Designing a minibinder against programmed cell death protein 5

The target, programmed cell death protein 5: MSNDAALDELRRQRMSQLQGGQQQQQQRQQMEEMTNSMLGQILDQSARARLNNVALVNPQKAKQTEAMLMQMARSGKIQSKLNESSLGDILNQIASTQKKTTVKFERRRVMDSDDSESD

The starting binder, 72 residues long: NDDELEENDRFARKFLAFQRSFQQSLAERARNGGGGEEDAREDAEQLRKLQLFIEFFYQLRKRALKKAAESS

In silico complex, binder last:
Amino acid sequence: MSNDAALDELRRQRMSQLQGGQQQQQQRQQMEEMTNSMLGQILDQSARARLNNVALVNPQKAKQTEAMLMQMARSGKIQSKLNESSLGDILNQIASTQKKTTVKFERRRVMDSDDSESD
Amino acid sequence: NDDELEENDRFARKFLAFQRSFQQSLAERARNGGGGEEDAREDAEQLRKLQLFIEFFYQLRKRALKKAAESS
């Protein structure tokens, strides 16, 4: 097999990978747009606005909240659109979970022990 | 009542069009000999998300139909 044929195959492979990446990017965008549409079916306008503000400040917390909302909806727990107050309760639950994880691995235990020995 | 069912019907048409378009895109990628293992893994993840969205859609549809039946 000649080197020219191998180079042509490599070039074709690279072009196919670039096109595949653009198709997957478009699919991800479609999924995000449908996610937003679905959230609009379970959140009122004030709750949606609050979640959007959370996404600007803490995208990870916003994604965790979306996942919890989807889980609740799949379980049939959402009988009407959630308001801002109900969303706030969910956000507090997620914040409490993140606090537990951070405290467990924080260097505070080492520093507190050091301070105890000094005093 | 009829307004809530009609709104749900509009959302249902939007969702079914999305589902059809998304599944066609995945089938086209499979037919064209998609990329390597990483591309196949992402496609599988997207399919799992679609299945979750289908379950969510089913719950919304069920809720709308139940409310319509109770009001009649």

The binder lays two helices against the target. The centre of the site is a helical, methionine-rich surface formed by the target's M31, M34 and M38, with I42, M70 and A73 adjoining. At one end lie the polar Q24, Q27 and R28; toward the other lie Q41, R74 and a loop that includes I78 and Q79. All structures and binding effects here are computed, not measured. Each design is made from the best design so far and compared with it. Mutated positions always belong to the binder.

Design 1. Computed for F to Y at position 11: much weaker binding to the target. On the binder's first helix, F11 rests against the target's M34, S37, M38 and Q41. With tyrosine, the complex cannot be modelled reliably, so there are no new contacts to inspect. One inference is that this partly greasy pocket has no good place for an added hydroxyl. F11 stays.

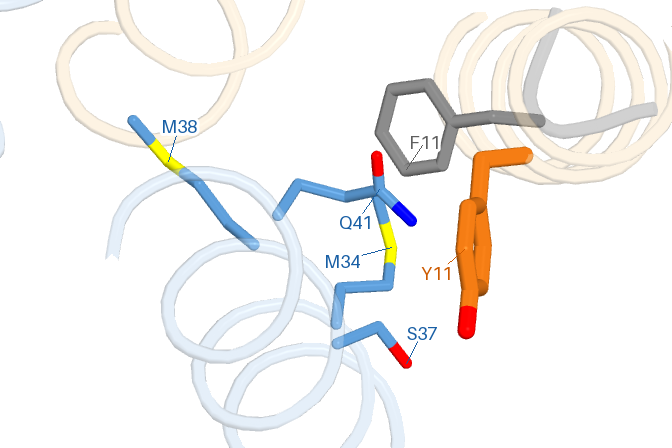
F to Y at position 11 beside the target's M34, S37, M38 and Q41, with the old side chain gray, the new one orange and target residues blue. Throughout, dashed lines are the polar contacts of just the one model drawn; some don't hold up in repeat predictions, and the text doesn't count them.

Design 2. Changing F to L at position 15 makes predicted binding essentially no different. Either side chain reaches from the first helix to the target's M34, which suggests that this contact needs a hydrophobic group but not a ring. Nearby contacts shuffle, and the binder's K14 loses its hydrogen bond to the target's S37. The mutation is not kept.

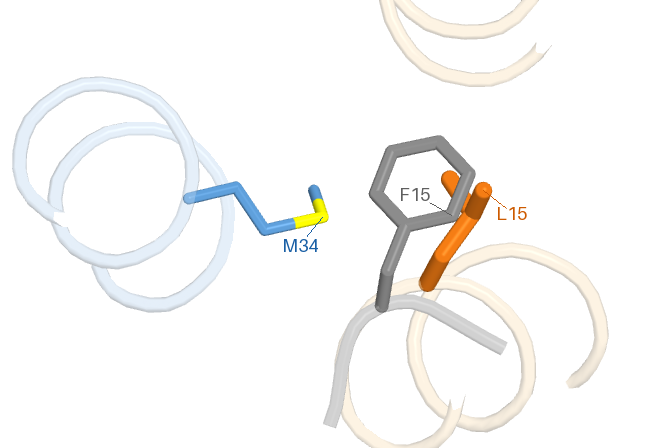
F to L at position 15 near the target's M34, with the old binder overlaid on the new pose.

Design 3. If L to M at position 52 and F to L at position 53 are tested together, the predictions put them ahead of the best design so far. Both lie on the second helix. L52 only grazes the target's R74, whereas the longer, flexible methionine settles against it. L53 keeps the old phenylalanine's contacts with the target's M31, M34 and M38 but gives up T35, and the binder's Q59 now meets the target's G76. The fit may be snugger, though neither mutation can be credited alone. Both are carried forward.

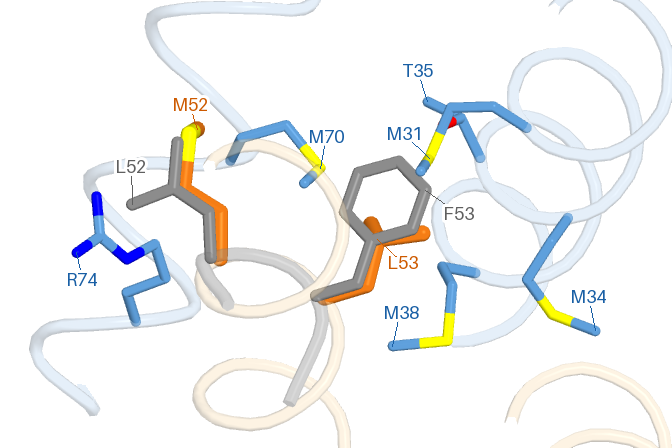
L to M at position 52 and F to L at position 53, with the target's M31, M34, T35, M38, M70 and R74.

Design 4. After F to L at position 11 and L to V at position 53, the modelled interface is plausibly less stable. L11 makes no lasting contact where phenylalanine spanned the target's M34 to Q41. V53 still reaches the target's M34 and M38 but not M31, and the binder shifts on the target. Both side chains shrink, so the methionine surface is probably less well covered, but the cost cannot be divided between them. Neither is kept.

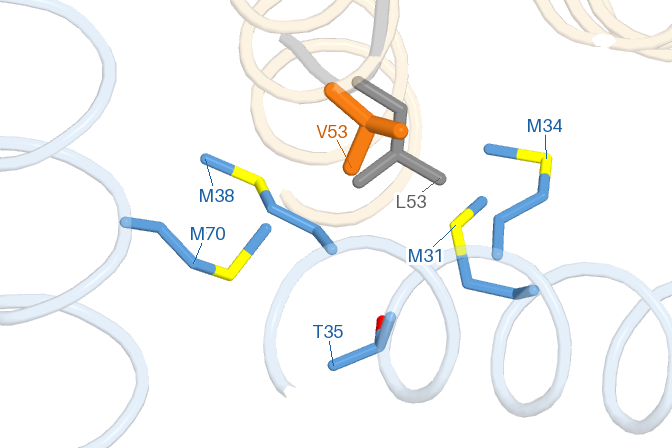
L to V at position 53, with the target's M31, M34, T35, M38 and M70.

Design 5. Computed for M to Q at position 52: roughly unaltered binding to the target. Glutamine lies against the target's R74 as methionine does. The two have similar reach, so length may matter more than polarity beside this arginine, which offers both a hydrocarbon stem and a charged tip. M52 stays.

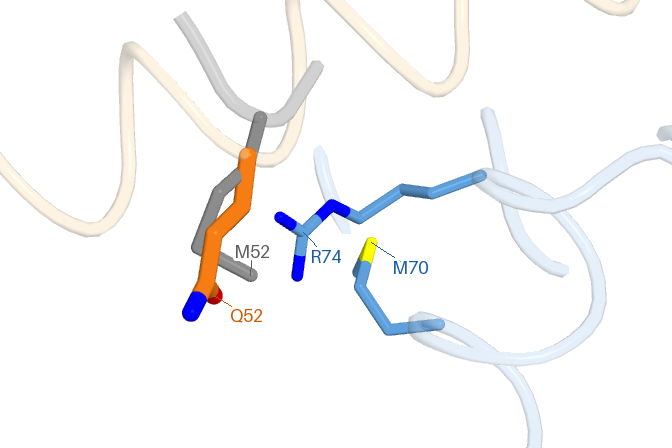
M to Q at position 52, with the target's M70 and R74.

Design 6. Changing K to H at position 49 makes predicted binding stronger. On the second helix, lysine simply leans on the target's M31. Histidine preserves that contact and adds a hydrogen bond to the target's T35, while the binder's Q59 gains one to the backbone of the target's R74. A compact ring with polar nitrogens seems well suited to a spot where a methionine adjoins a hydroxyl. H49 is carried forward.

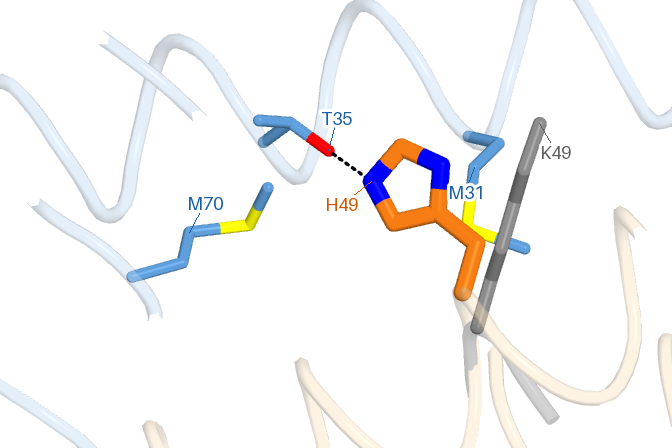
K to H at position 49, with the target's M31, T35 and M70.

Design 7. If F to A at position 56 is tested, it is expected to come out ahead of the best design so far. F56, on the second helix, touches the target's M38, L39, I42, M70 and A73; alanine retains only M38 and A73. Q59 also loses its new hydrogen bond. The gains appear on the binder's first helix: E7 forms a salt bridge with the target's K81, N8 hydrogen-bonds to Q41, and F11 meets S37. Removing the ring may let the whole binder seat more comfortably, so a residue with many contacts is not necessarily a helpful one. A56 is carried forward.

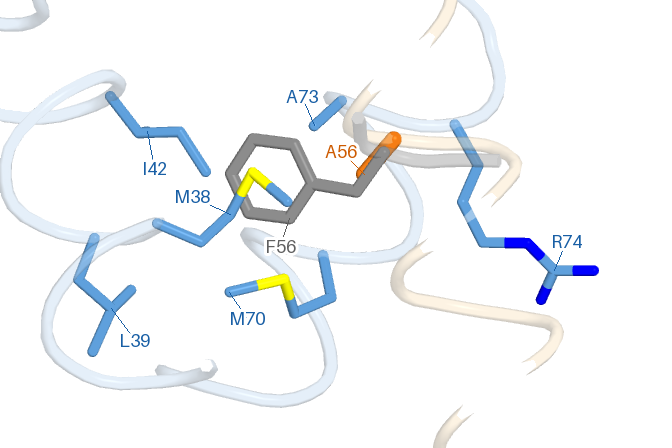
F to A at position 56, with the target's M38, L39, I42, M70, A73 and R74.

Design 8. After S to E at position 25 and Q to E at position 46, the predicted interface is plausibly far less stable. Position 25, on the first helix, hydrogen-bonds to the target's Q27 either way. Position 46, on the second, only skims the target's R28 and M31, and slips away from Q27. The binder's K67 also loses its bond to the backbone of the target's Q79. These small changes do not explain so large a drop. Extra negative charge near the binder's acidic D39, E42 and D43 is a possible cause. Both mutations are dropped.

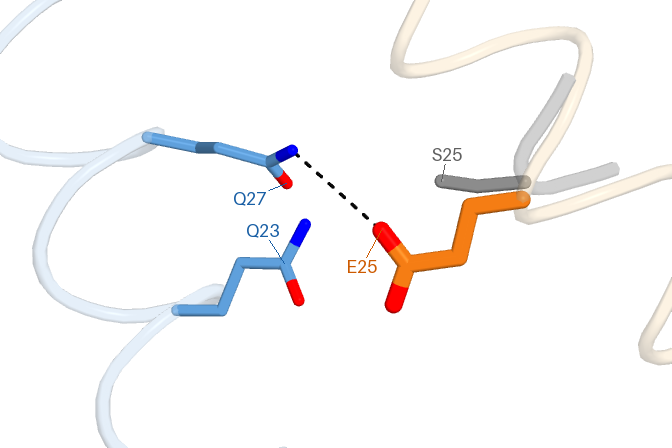
S to E at position 25 near the target's Q23 and Q27, with the old binder overlaid on the new pose.

Design 9. Computed for F to K at position 11: far weaker binding to the target. Lysine hydrogen-bonds to the target's S37 but abandons M34, M38 and Q41, and the binder's E7, R63 and K67 lose contacts with the target's loop. Taken with the tyrosine and leucine designs, this suggests that the pocket favors a large, wholly nonpolar ring, for which a hydrogen bond is poor compensation. F11 stays.

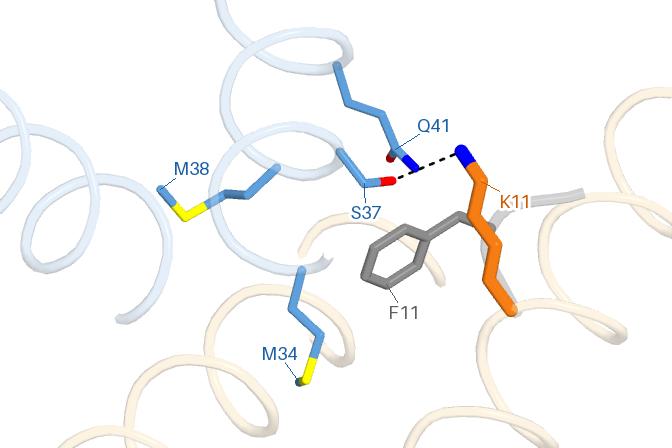
F to K at position 11, with the target's M34, S37, M38 and Q41.

Design 10. Changing F to L at position 15, now in a binder carrying M52, L53, H49 and A56, makes predicted binding about the same. Leucine again takes over the contact with the target's M34. The bond from the binder's K67 to the target's Q79 disappears at no evident cost, so its loss alone is unlikely to explain designs 8 and 9. F15 stays.

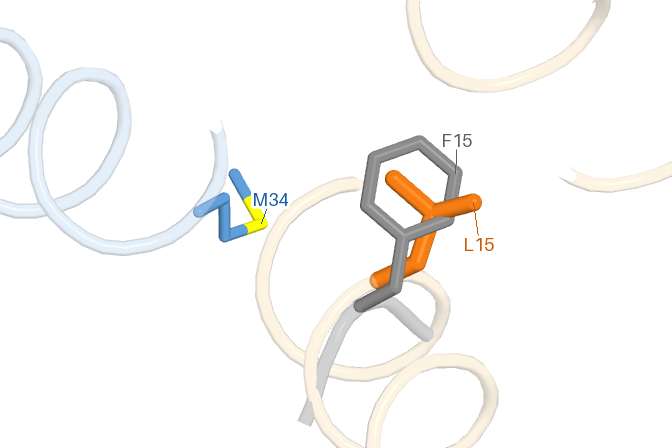
F to L at position 15, with the target's M34.

Design 11. If E to Q at position 28 is tested, it is predicted to finish level with the best design so far. This first-helix residue only brushes the target's Q23, with or without its charge, and probably lies too far out to matter much. E28 stays.

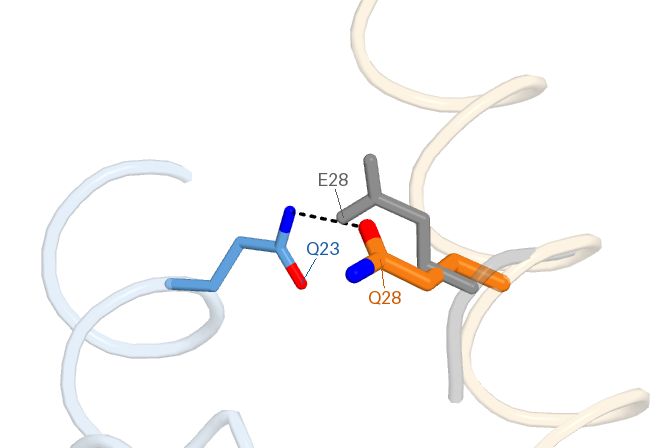
E to Q at position 28, with the target's Q23.

Design 12. After L to G at position 53 and Q to M at position 59, the computed interface is plausibly much less stable. In the best design so far, L53 contacts the target's M38 and M70, and Q59, further along the same helix, contacts A73, R74 and G76. The mutant yields no trustworthy placement on the target. Glycine removes a hydrophobic side chain and tends to destabilize helices, making it a likely suspect, but methionine's share is unknown. Neither is kept.

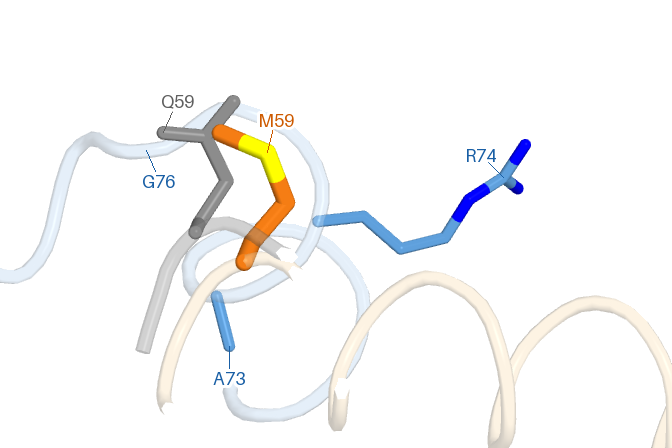
Q to M at position 59, with the target's A73, R74 and G76.

Design 13. Computed for A to Y at position 56: much weaker binding to the target. Alanine fits against the target's M38 and A73, while tyrosine leaves the binding arrangement unresolved. Bulk alone is an incomplete explanation, since phenylalanine was accommodated here, if less well than alanine. The space is probably both tight and unwelcoming to a hydroxyl. A56 stays.

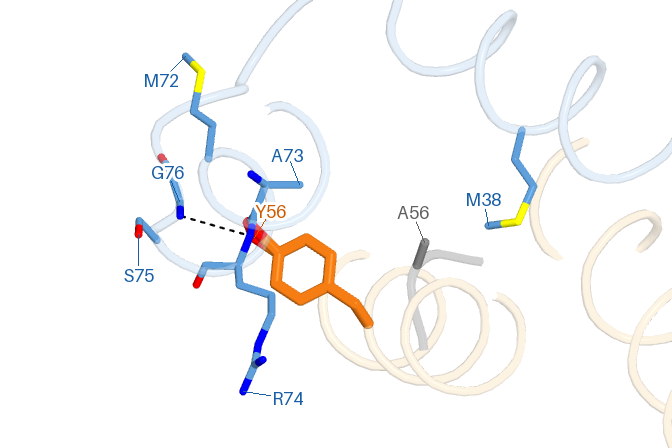
A to Y at position 56, with the target's M38, M72, A73, R74, S75 and G76.

Design 14. Changing R to Q at position 63 makes little difference to predicted binding. Late in the second helix, R63 hydrogen-bonds to the target's backbone at Q41 and I78 and lies against Q79 and S80. Glutamine keeps only the Q79 contact. New contacts from the binder's L60 to the target's A73 and I78 may compensate, or the lost bonds may be worth little because water can replace them. R63 stays.

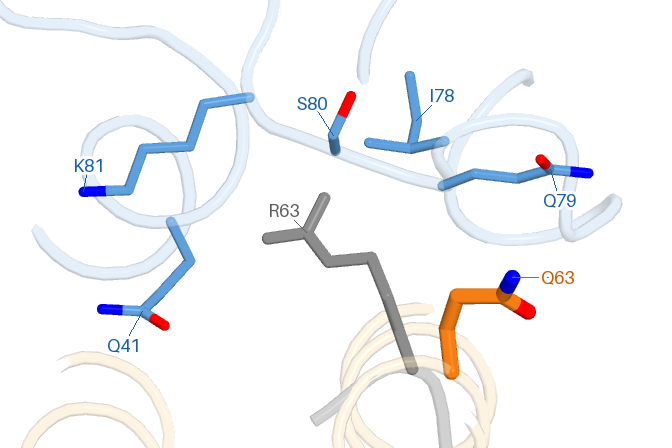
R to Q at position 63, with the target's Q41, I78, Q79, S80 and K81.

Design 15. If R to H at position 63 is tested, it is expected to come out about even with the best design so far. Histidine also touches the target's Q79, and trades arginine's backbone bonds for one to G76. The binder's L60 again reaches the target's I78. The loop apparently accepts several polar partners and does not require a positive charge here. R63 stays.

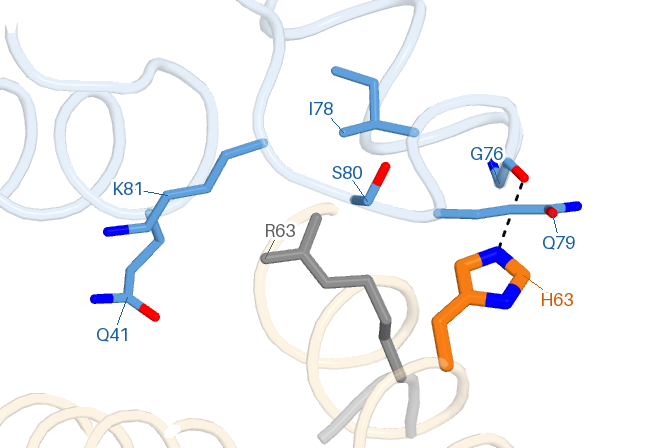
R to H at position 63, with the target's Q41, G76, I78, Q79, S80 and K81.

Design 16. After R to Q at position 29 and L to Y at position 50, the modelled interface is plausibly far less stable. On the first helix, Q29 keeps arginine's hydrogen bond to the target's Q27 but loses contact with Q24. On the second, position 50 makes only glancing contact with the target's M31, before and after. The contacts do not account for a loss this large, and neither mutation is isolated. Both are dropped.

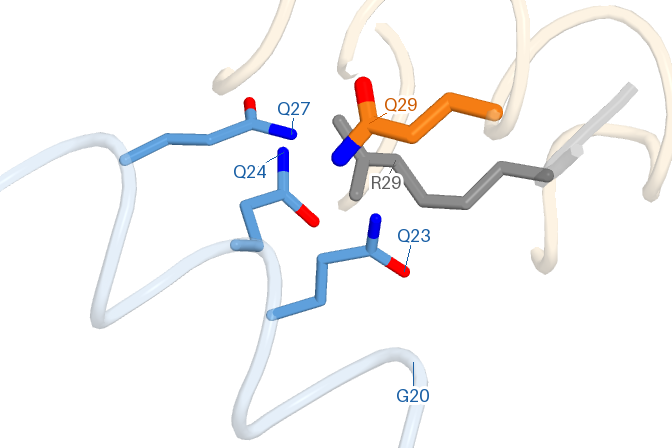
R to Q at position 29, with the target's G20, Q23, Q24 and Q27.

Design 17. Computed for L to K at position 53: far weaker binding to the target. Lysine keeps leucine's contacts with the target's M38 and M70, adds M31, and hydrogen-bonds to T35. However, the binder's F11 comes away from the target's M34 and M38, and its E7 loses the salt bridge to K81. A charge among methionines is probably costly to bury, and it seems to unsettle the neighboring packing. L53 stays.

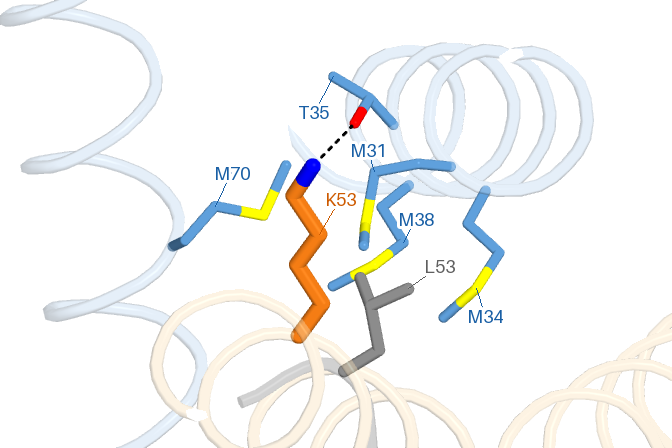
L to K at position 53, with the target's M31, M34, T35, M38 and M70.

The best design overall is design 7, which combines K to H at position 49, L to M at position 52, F to L at position 53 and F to A at position 56. It is predicted to bind far better than the starting binder, and its interface is modelled with confidence.

Its sequence: NDDELEENDRFARKFLAFQRSFQQSLAERARNGGGGEEDAREDAEQLRHLQMLIEAFYQLRKRALKKAAESS

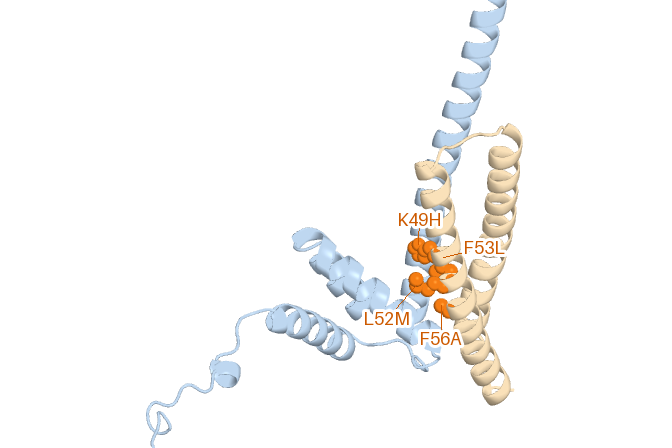
The whole final complex, with the target pale blue, the binder pale orange and the side chains that differ from the start as orange spheres.

For this target, the predictions favor nonpolar cover over its methionines. On the binder, that means phenylalanine at position 11 against M34 and M38, leucine at 53 against M38 and M70, and a small alanine at 56 facing M38 and A73. Histidine at 49 suits the boundary between the target's M31 and T35. The binder's F18 and L60 extend this cover, and its D39, E42 and D43 hold the target's Q24 and R28, though none of these was varied. There is latitude at position 15 (phenylalanine or leucine), 28 (glutamate or glutamine), 52 (methionine or glutamine) and 63 (arginine, glutamine or histidine).

The predictions disfavor lysine at 11 or 53, even when it gains a hydrogen bond, and tyrosine at 11 or 56. Shrinking position 53 below leucine also looks risky, although it was tried only alongside other mutations. Glutamates at 25 and 46, and glutamine at 29 with tyrosine at 50, are best avoided as pairs, since their separate effects are unknown.